Side-chain choices in a minibinder against an Acinetobacter nuclear transport factor 2 family protein

How does a helical binder cover a sheet on which greasy side chains lie beside acidic, basic and hydroxyl groups? Burying hydrocarbon is generally favorable, but a polar group stripped of water needs a new partner. That is the problem posed by this site on a nuclear transport factor 2 family protein from Acinetobacter.

Target sequence: MDQQYFLDHYIGKFNRQDPAGFEEFFAPNIKMFNGGLIFEGVEAVKEHYRQIWSVMRETLNVKEYLPVSDSRLVIELHTHFDVPESQTETPFGEIKQGQQFDFHGLILYKIDENHQFYEVHVSYFNFIKTDADGTKTNLGMPH

Starting binder, 72 residues: NKKFVKKLKKHLKKYYKRGKRVFKKHPSPELEAAIKKYEDLAANDKTKEDEADIDIFDTAFDIVILANKLLQ

Backbone model:
Amino acid sequence: MDQQYFLDHYIGKFNRQDPAGFEEFFAPNIKMFNGGLIFEGVEAVKEHYRQIWSVMRETLNVKEYLPVSDSRLVIELHTHFDVPESQTETPFGEIKQGQQFDFHGLILYKIDENHQFYEVHVSYFNFIKTDADGTKTNLGMPH
Amino acid sequence: NKKFVKKLKKHLKKYYKRGKRVFKKHPSPELEAAIKKYEDLAANDKTKEDEADIDIFDTAFDIVILANKLLQ
């Protein structure tokens, strides 16, 4: 996987909230594992992010890019969330205007012979909420 | 890349530890086999500090996937 192509056409589209990156990069039988949740198929992944993007602004910042082999890519990333309006029910629970969330973690991509992702594993080593008054809460790692 | 590979290996070990904790509460032959496979691979790991063993890597992720399924 060419790094600049991935950054421009997958991450770039993601950061514009354009689901076309999922359609280009995912195998039809994609499985995405995120925080104990499993999303099967491209449409399930698109719906997951549509729900998030409807209530939060999400921005991915790739920190490291490691092609482990032709079939395995790992990235380290920082994901930043802004909350423009308070919402009582979201994938993050209740969120309030002016809150920010910061995810730091790893994503493993498994790549098939067609150069598409057939598994995506999102794992984080911290997840931090910052309230509008600057108070930070570590939401922890998934255990 | 050397710093990132070191961080990655540390994270894979956390996945393994999570698998062992979940196994104690929710025994599973599949999770047990993945844990044992990781232990054998780690004991025989000869990669340099700036290299990653794809088999150890895949096995650590298999462990966390299996553990997360058992908790759902």

The binder meets the target's strands mainly through helices 1 and 3. Each trial alters the best design so far, called the reference, and is compared with it. All structures and effects on binding are computed rather than measured, and they may be mistaken.

Trial 1. Problem: The binder's last residue, Q72, hydrogen-bonds to the backbone of target G36. What does Q72Y do? Solution: Affinity is expected to stay about the same, and the start remains the reference. The pose shifts, and the tyrosine rests against target H143. The new contact may offset the lost hydrogen bond.

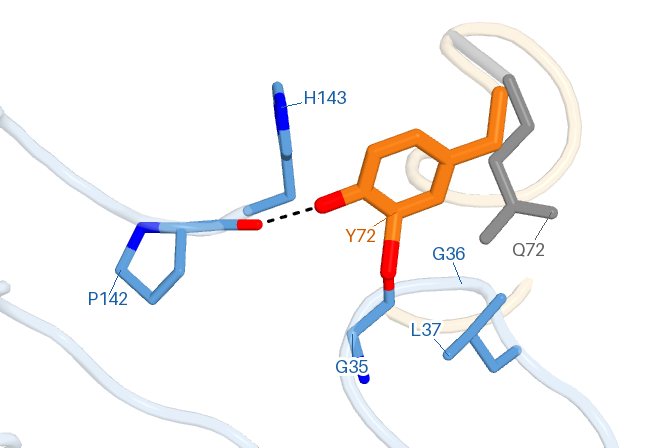
Q72Y near target G36 and H143, with the old binder laid onto the new pose, the old side chain gray, the new one orange and target residues blue. In every panel, a dashed line is a polar contact in that particular model; some don't hold up in repeat predictions, and the text doesn't count them.

Trial 2. Problem: Binder loop residue A52 grazes target V68, while F61 in helix 3 lies against target L108 and H121. What follows from A52I with F61Y? Solution: The pair is expected to enhance affinity greatly and becomes the reference. Y61 stays on target L108 and hydrogen-bonds to target S123, I52 still only brushes target V68, and binder V5 reaches target L66. The hydroxyl may help, but neither replacement can be credited alone.

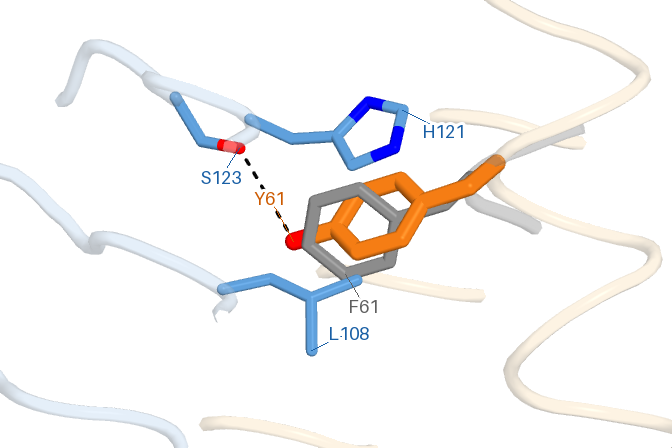
F61Y with target L108, H121 and S123.

Trial 3. Problem: K7 in binder helix 1 forms a salt bridge with target E76 and touches target F125. How does K7D fare? Solution: It is expected to reduce affinity sharply, so lysine stays. The aspartate keeps no stable contact with the target. It is probably too short to reach F125, and its charge would repel E76.

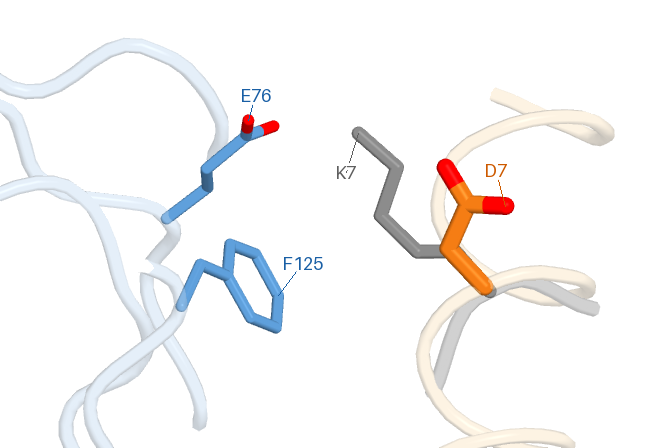
K7D with target E76 and F125.

Trial 4. Problem: In binder helix 1, L8 touches target V74 and Y15 hydrogen-bonds to target S123. What comes of L8I with Y15Q? Solution: Enhanced affinity is expected, and both replacements enter the reference. I8 touches target L106 as well as V74, while Q15 has no lasting partner. Binder F4, K7 and I52 gain packing against target I75, E76 and V68 respectively, though binder V5 leaves target L66. A closer overall fit may outweigh the lost hydrogen bond.

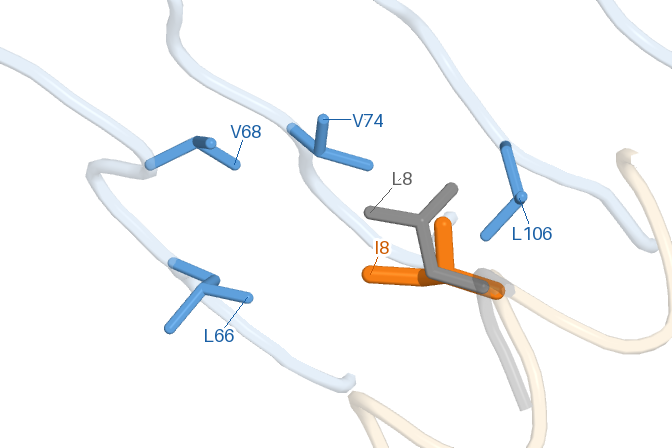
L8I with target L66, V68, V74 and L106.

Trial 5. Problem: Binder K7 pairs with target E76 and touches F125, while I65 in binder helix 3 covers target F33 and H121. What happens with K7H and I65T? Solution: A large reduction in affinity is expected, and the reference stands. H7 keeps target F125 but loses the salt bridge, T65 keeps only target F33, and binder I8 leaves target L106. The mostly neutral histidine and the smaller, more polar threonine could both contribute.

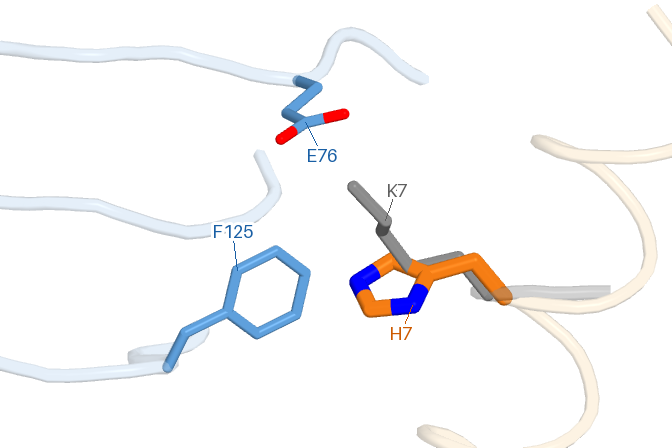
K7H with target E76 and F125.

Trial 6. Problem: Binder I52 touches target V68, and F57 in helix 3 rests on target V74 and L108. What is the effect of I52V with F57R? Solution: The pair is expected to reduce affinity greatly and is set aside. No reliable pose emerges, so new contacts cannot be read. Placing a charge against hydrocarbon is a plausible cause, although the shorter valine may share the blame.

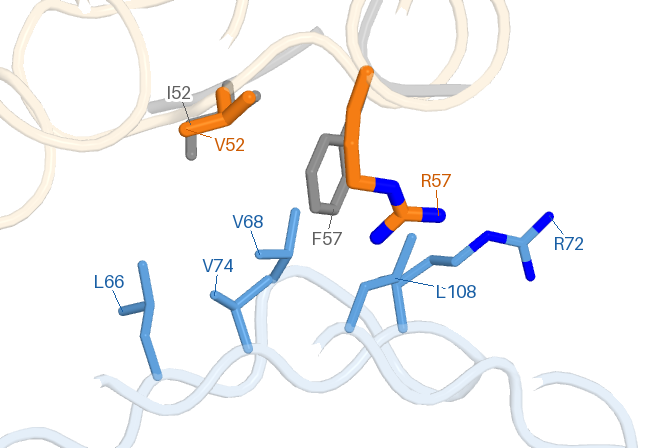
F57R and I52V laid onto the reference pose, near target V68, R72, V74 and L108.

Trial 7. Problem: H11 in binder helix 1 sits against target L106, S123 and F125. What does H11F change? Solution: It is expected to reduce affinity, so histidine is retained. Phenylalanine touches the same residues, but binder K7, I8 and Y61 lose packing against target E76, L106 and S123 respectively. A smaller, polar ring may sit more easily beside the serine and disturb its neighbors less.

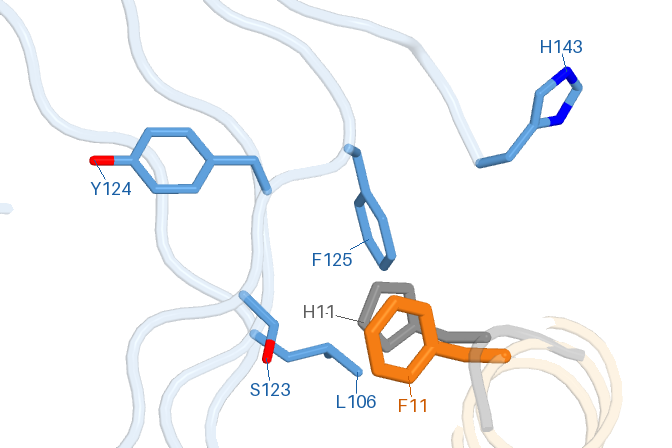
H11F with target L106, S123 and F125.

Trial 8. Problem: Binder I52 touches target V68, and binder Y61 lies across target L108, H121 and S123, hydrogen-bonding to the serine. How do I52M and Y61S compare? Solution: Reduced affinity is expected, and neither is kept. M52 still meets target V68, but S61 reaches only target H121. Binder Q15 takes up a hydrogen bond to target S123, while binder Q72 loses its bond to target G36. Losing the ring's packing is a likely cost, though it is not tested alone.

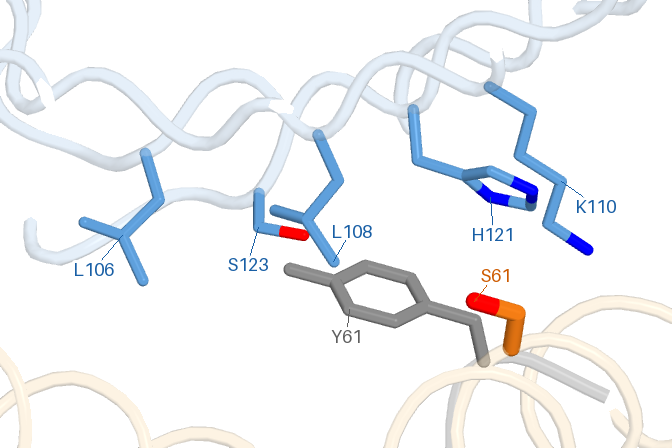
Y61S with target L108, H121 and S123.

Trial 9. Problem: In binder helix 3, I54 touches target S69, and D58 forms salt bridges with target R72 and K110. What results from I54V with D58A? Solution: Together they are expected to reduce affinity steeply, leaving the reference in place. The pose shifts, V54 meets target R72 and L108, and A58 has no stable partner. Binder Y61 also loses its hydrogen bond. Removing the acid that pairs with the target's basic residues is the likeliest explanation.

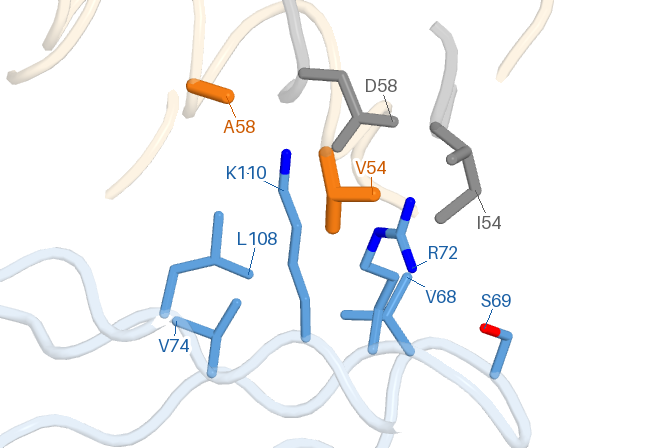
I54V and D58A with target S69, R72, L108 and K110.

Trial 10. Problem: F4 in binder helix 1 nestles among target E64, L66, I75, E76 and L106. Where does F4W lead? Solution: It is expected to reduce affinity greatly, so phenylalanine stays. Tryptophan hydrogen-bonds to target E64 and reaches V74, but both it and binder I8 lose touch with target L106, and binder K7 loses packing against target E76. The larger ring probably disturbs how the helix is seated.

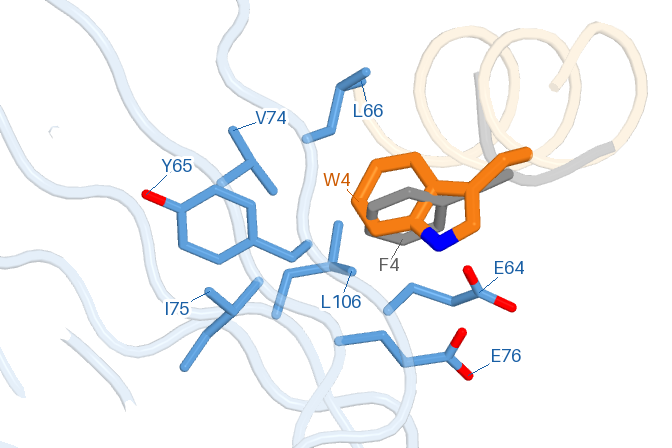
F4W with target E64, L66, V74, E76 and L106.

Trial 11. Problem: Binder I54 touches target S69, and binder Q72 bonds to the backbone of target G36. What about I54V with Q72F? Solution: Little change in affinity is expected, and the reference holds. V54 only skims the target, while F72 lies against target G36, M141 and H143. Since valine is tolerated here, D58A looks like the main cause of the result in trial 9.

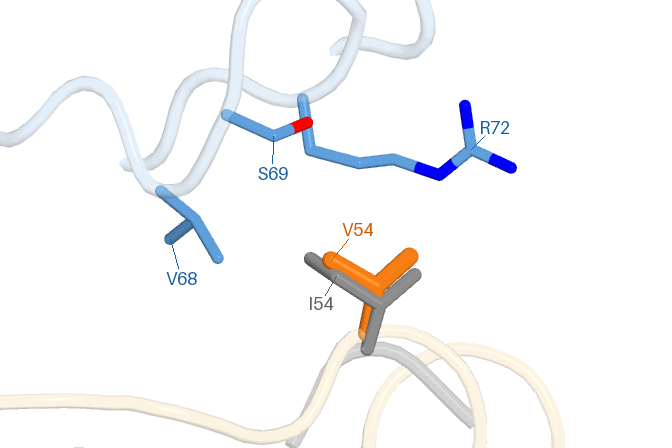
I54V with target V68, S69 and R72.

Trial 12. Problem: Binder I8 contacts target V74 and L106, and binder I54 contacts target S69. What do I8W and I54Y bring? Solution: Affinity is expected to be much reduced, and both are dropped. W8 spreads onto target L66 and V68, and Y54 hydrogen-bonds to the backbone of target V68. However, binder F4 loses target I75, binder I52 loses target V68, and binder Y61 loses its hydrogen bond. The large rings seem to gain contacts at their neighbors' expense.

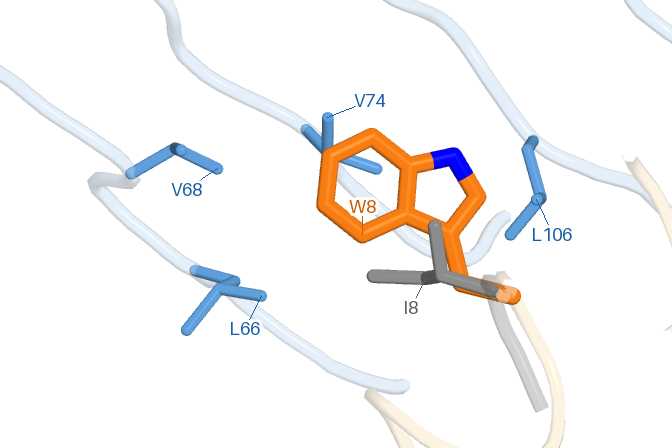
I8W with target L66, V68, V74 and L106.

Trial 13. Problem: Binder F4 sits among target E64, L66, I75, E76 and L106, while binder D58 pairs with target R72 and K110. How does F4A with D58Q fare? Solution: The combination is expected to reduce affinity severely and is not kept. The binder cannot be placed with confidence. Alanine removes the ring and glutamine removes the charge, and either loss could be responsible.

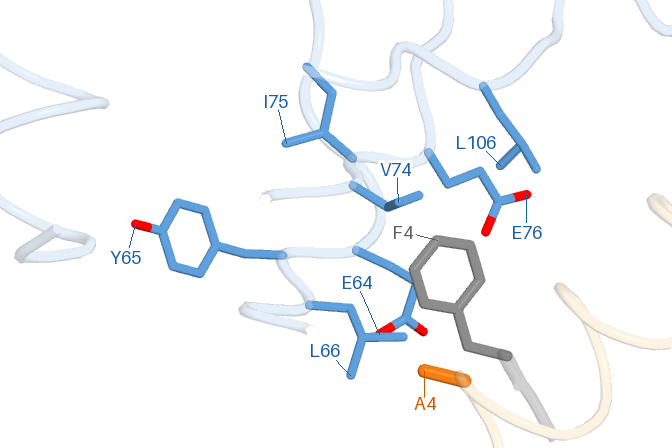
F4A with target E64, L66, I75, E76 and L106.

Trial 14. Problem: Binder F57 touches target V74 and L108, while binder Y61 covers target L108 and H121 and bonds to S123. What if F57Y and Y61F move the hydroxyl from one ring to the other? Solution: Expected affinity is essentially unchanged, as is the reference. Y57 adds contact with target R72, and F61 keeps target L108 and H121 but loses S123. Either that hydrogen bond matters little or Y57 compensates for it.

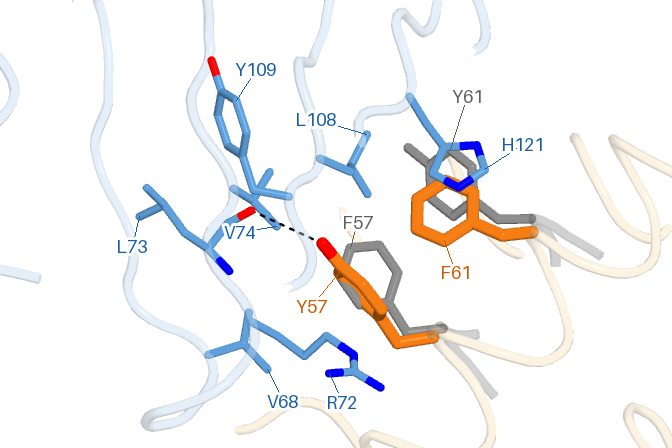
F57Y and Y61F with target R72, V74, L108 and H121.

Trial 15. Problem: Binder F4 occupies the patch around target L66, I75 and L106, and one turn along, binder I8 touches target V74 and L106. What follows from F4H with I8W? Solution: These replacements are expected to reduce affinity greatly, and the reference stays. The modelled pose is too uncertain to interpret. Histidine may be too polar for this patch and tryptophan too bulky, but their effects cannot be separated.

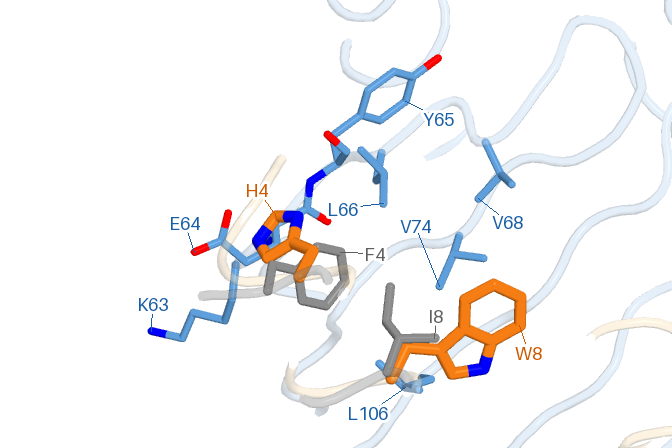
F4H and I8W laid onto the reference pose, near target E64, L66, V74 and L106.

Trial 16. Problem: Binder F57 rests its ring on target V74 and L108. What does F57L do? Solution: It is expected to enhance affinity, giving a new reference. Leucine keeps those contacts and also touches target R72. A smaller, branched side chain may fit this aliphatic surface better than a flat ring.

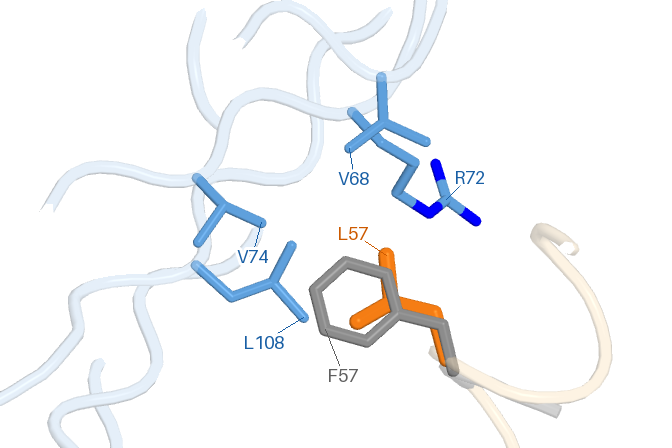
F57L with target V68, R72, V74 and L108.

Trial 17. Problem: Binder L57 touches target R72, V74 and L108. What happens when L57I moves the branch point? Solution: No appreciable change in affinity is expected, so leucine stays. Isoleucine touches target V68 and L108, while binder I52 loses target V68. The site appears to accept either isomer, which suggests that the contact with target R72 is not essential at this position.

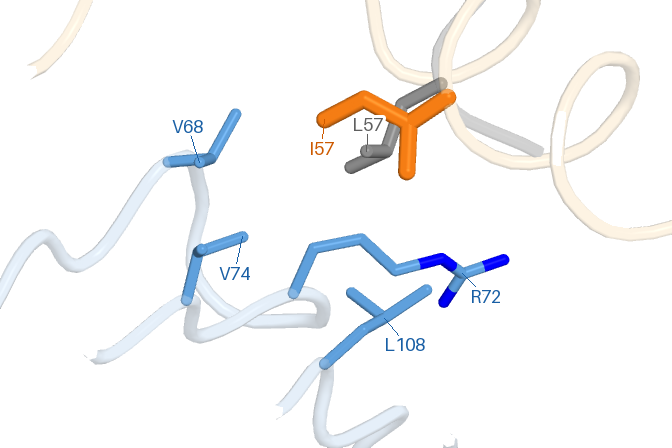
L57I with target V68, R72, V74 and L108.

The best design overall comes from trial 16 and carries L8I, Y15Q, A52I, F57L and F61Y. Its interface is modelled with confidence, and it is predicted to bind far more strongly than the start.

Final sequence: NKKFVKKIKKHLKKQYKRGKRVFKKHPSPELEAAIKKYEDLAANDKTKEDEIDIDILDTAYDIVILANKLLQ

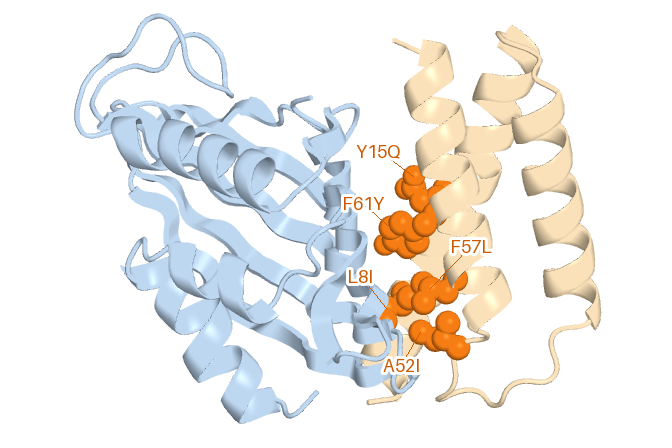
The whole final complex, with the target pale blue, the binder pale orange and side chains that differ from the start as orange spheres.

What, then, does this target want from a binder? The predictions favor closely fitted hydrophobic side chains over target L66, V74, L106 and L108: phenylalanine at binder position 4, isoleucine at 8, and leucine or isoleucine at 57. They also favor an aromatic ring at binder position 61, with or without its hydroxyl, and isoleucines at 52 and 65, although the evidence for these and for position 8 comes from paired replacements.

Around that core, the predictions favor matching polar groups, with binder K7 facing target E76, binder D58 facing target R72 and K110, and binder H11 beside target S123. Binder position 72 appears permissive, and 54 accepts isoleucine or valine. The changes to avoid are those that accompany predicted losses: breaking the salt bridges, putting tryptophan at 4 or 8, placing arginine at 57, or exchanging the rings at 4 and 61 for smaller or more polar side chains. An added contact appears to be worth little when it unseats its neighbors.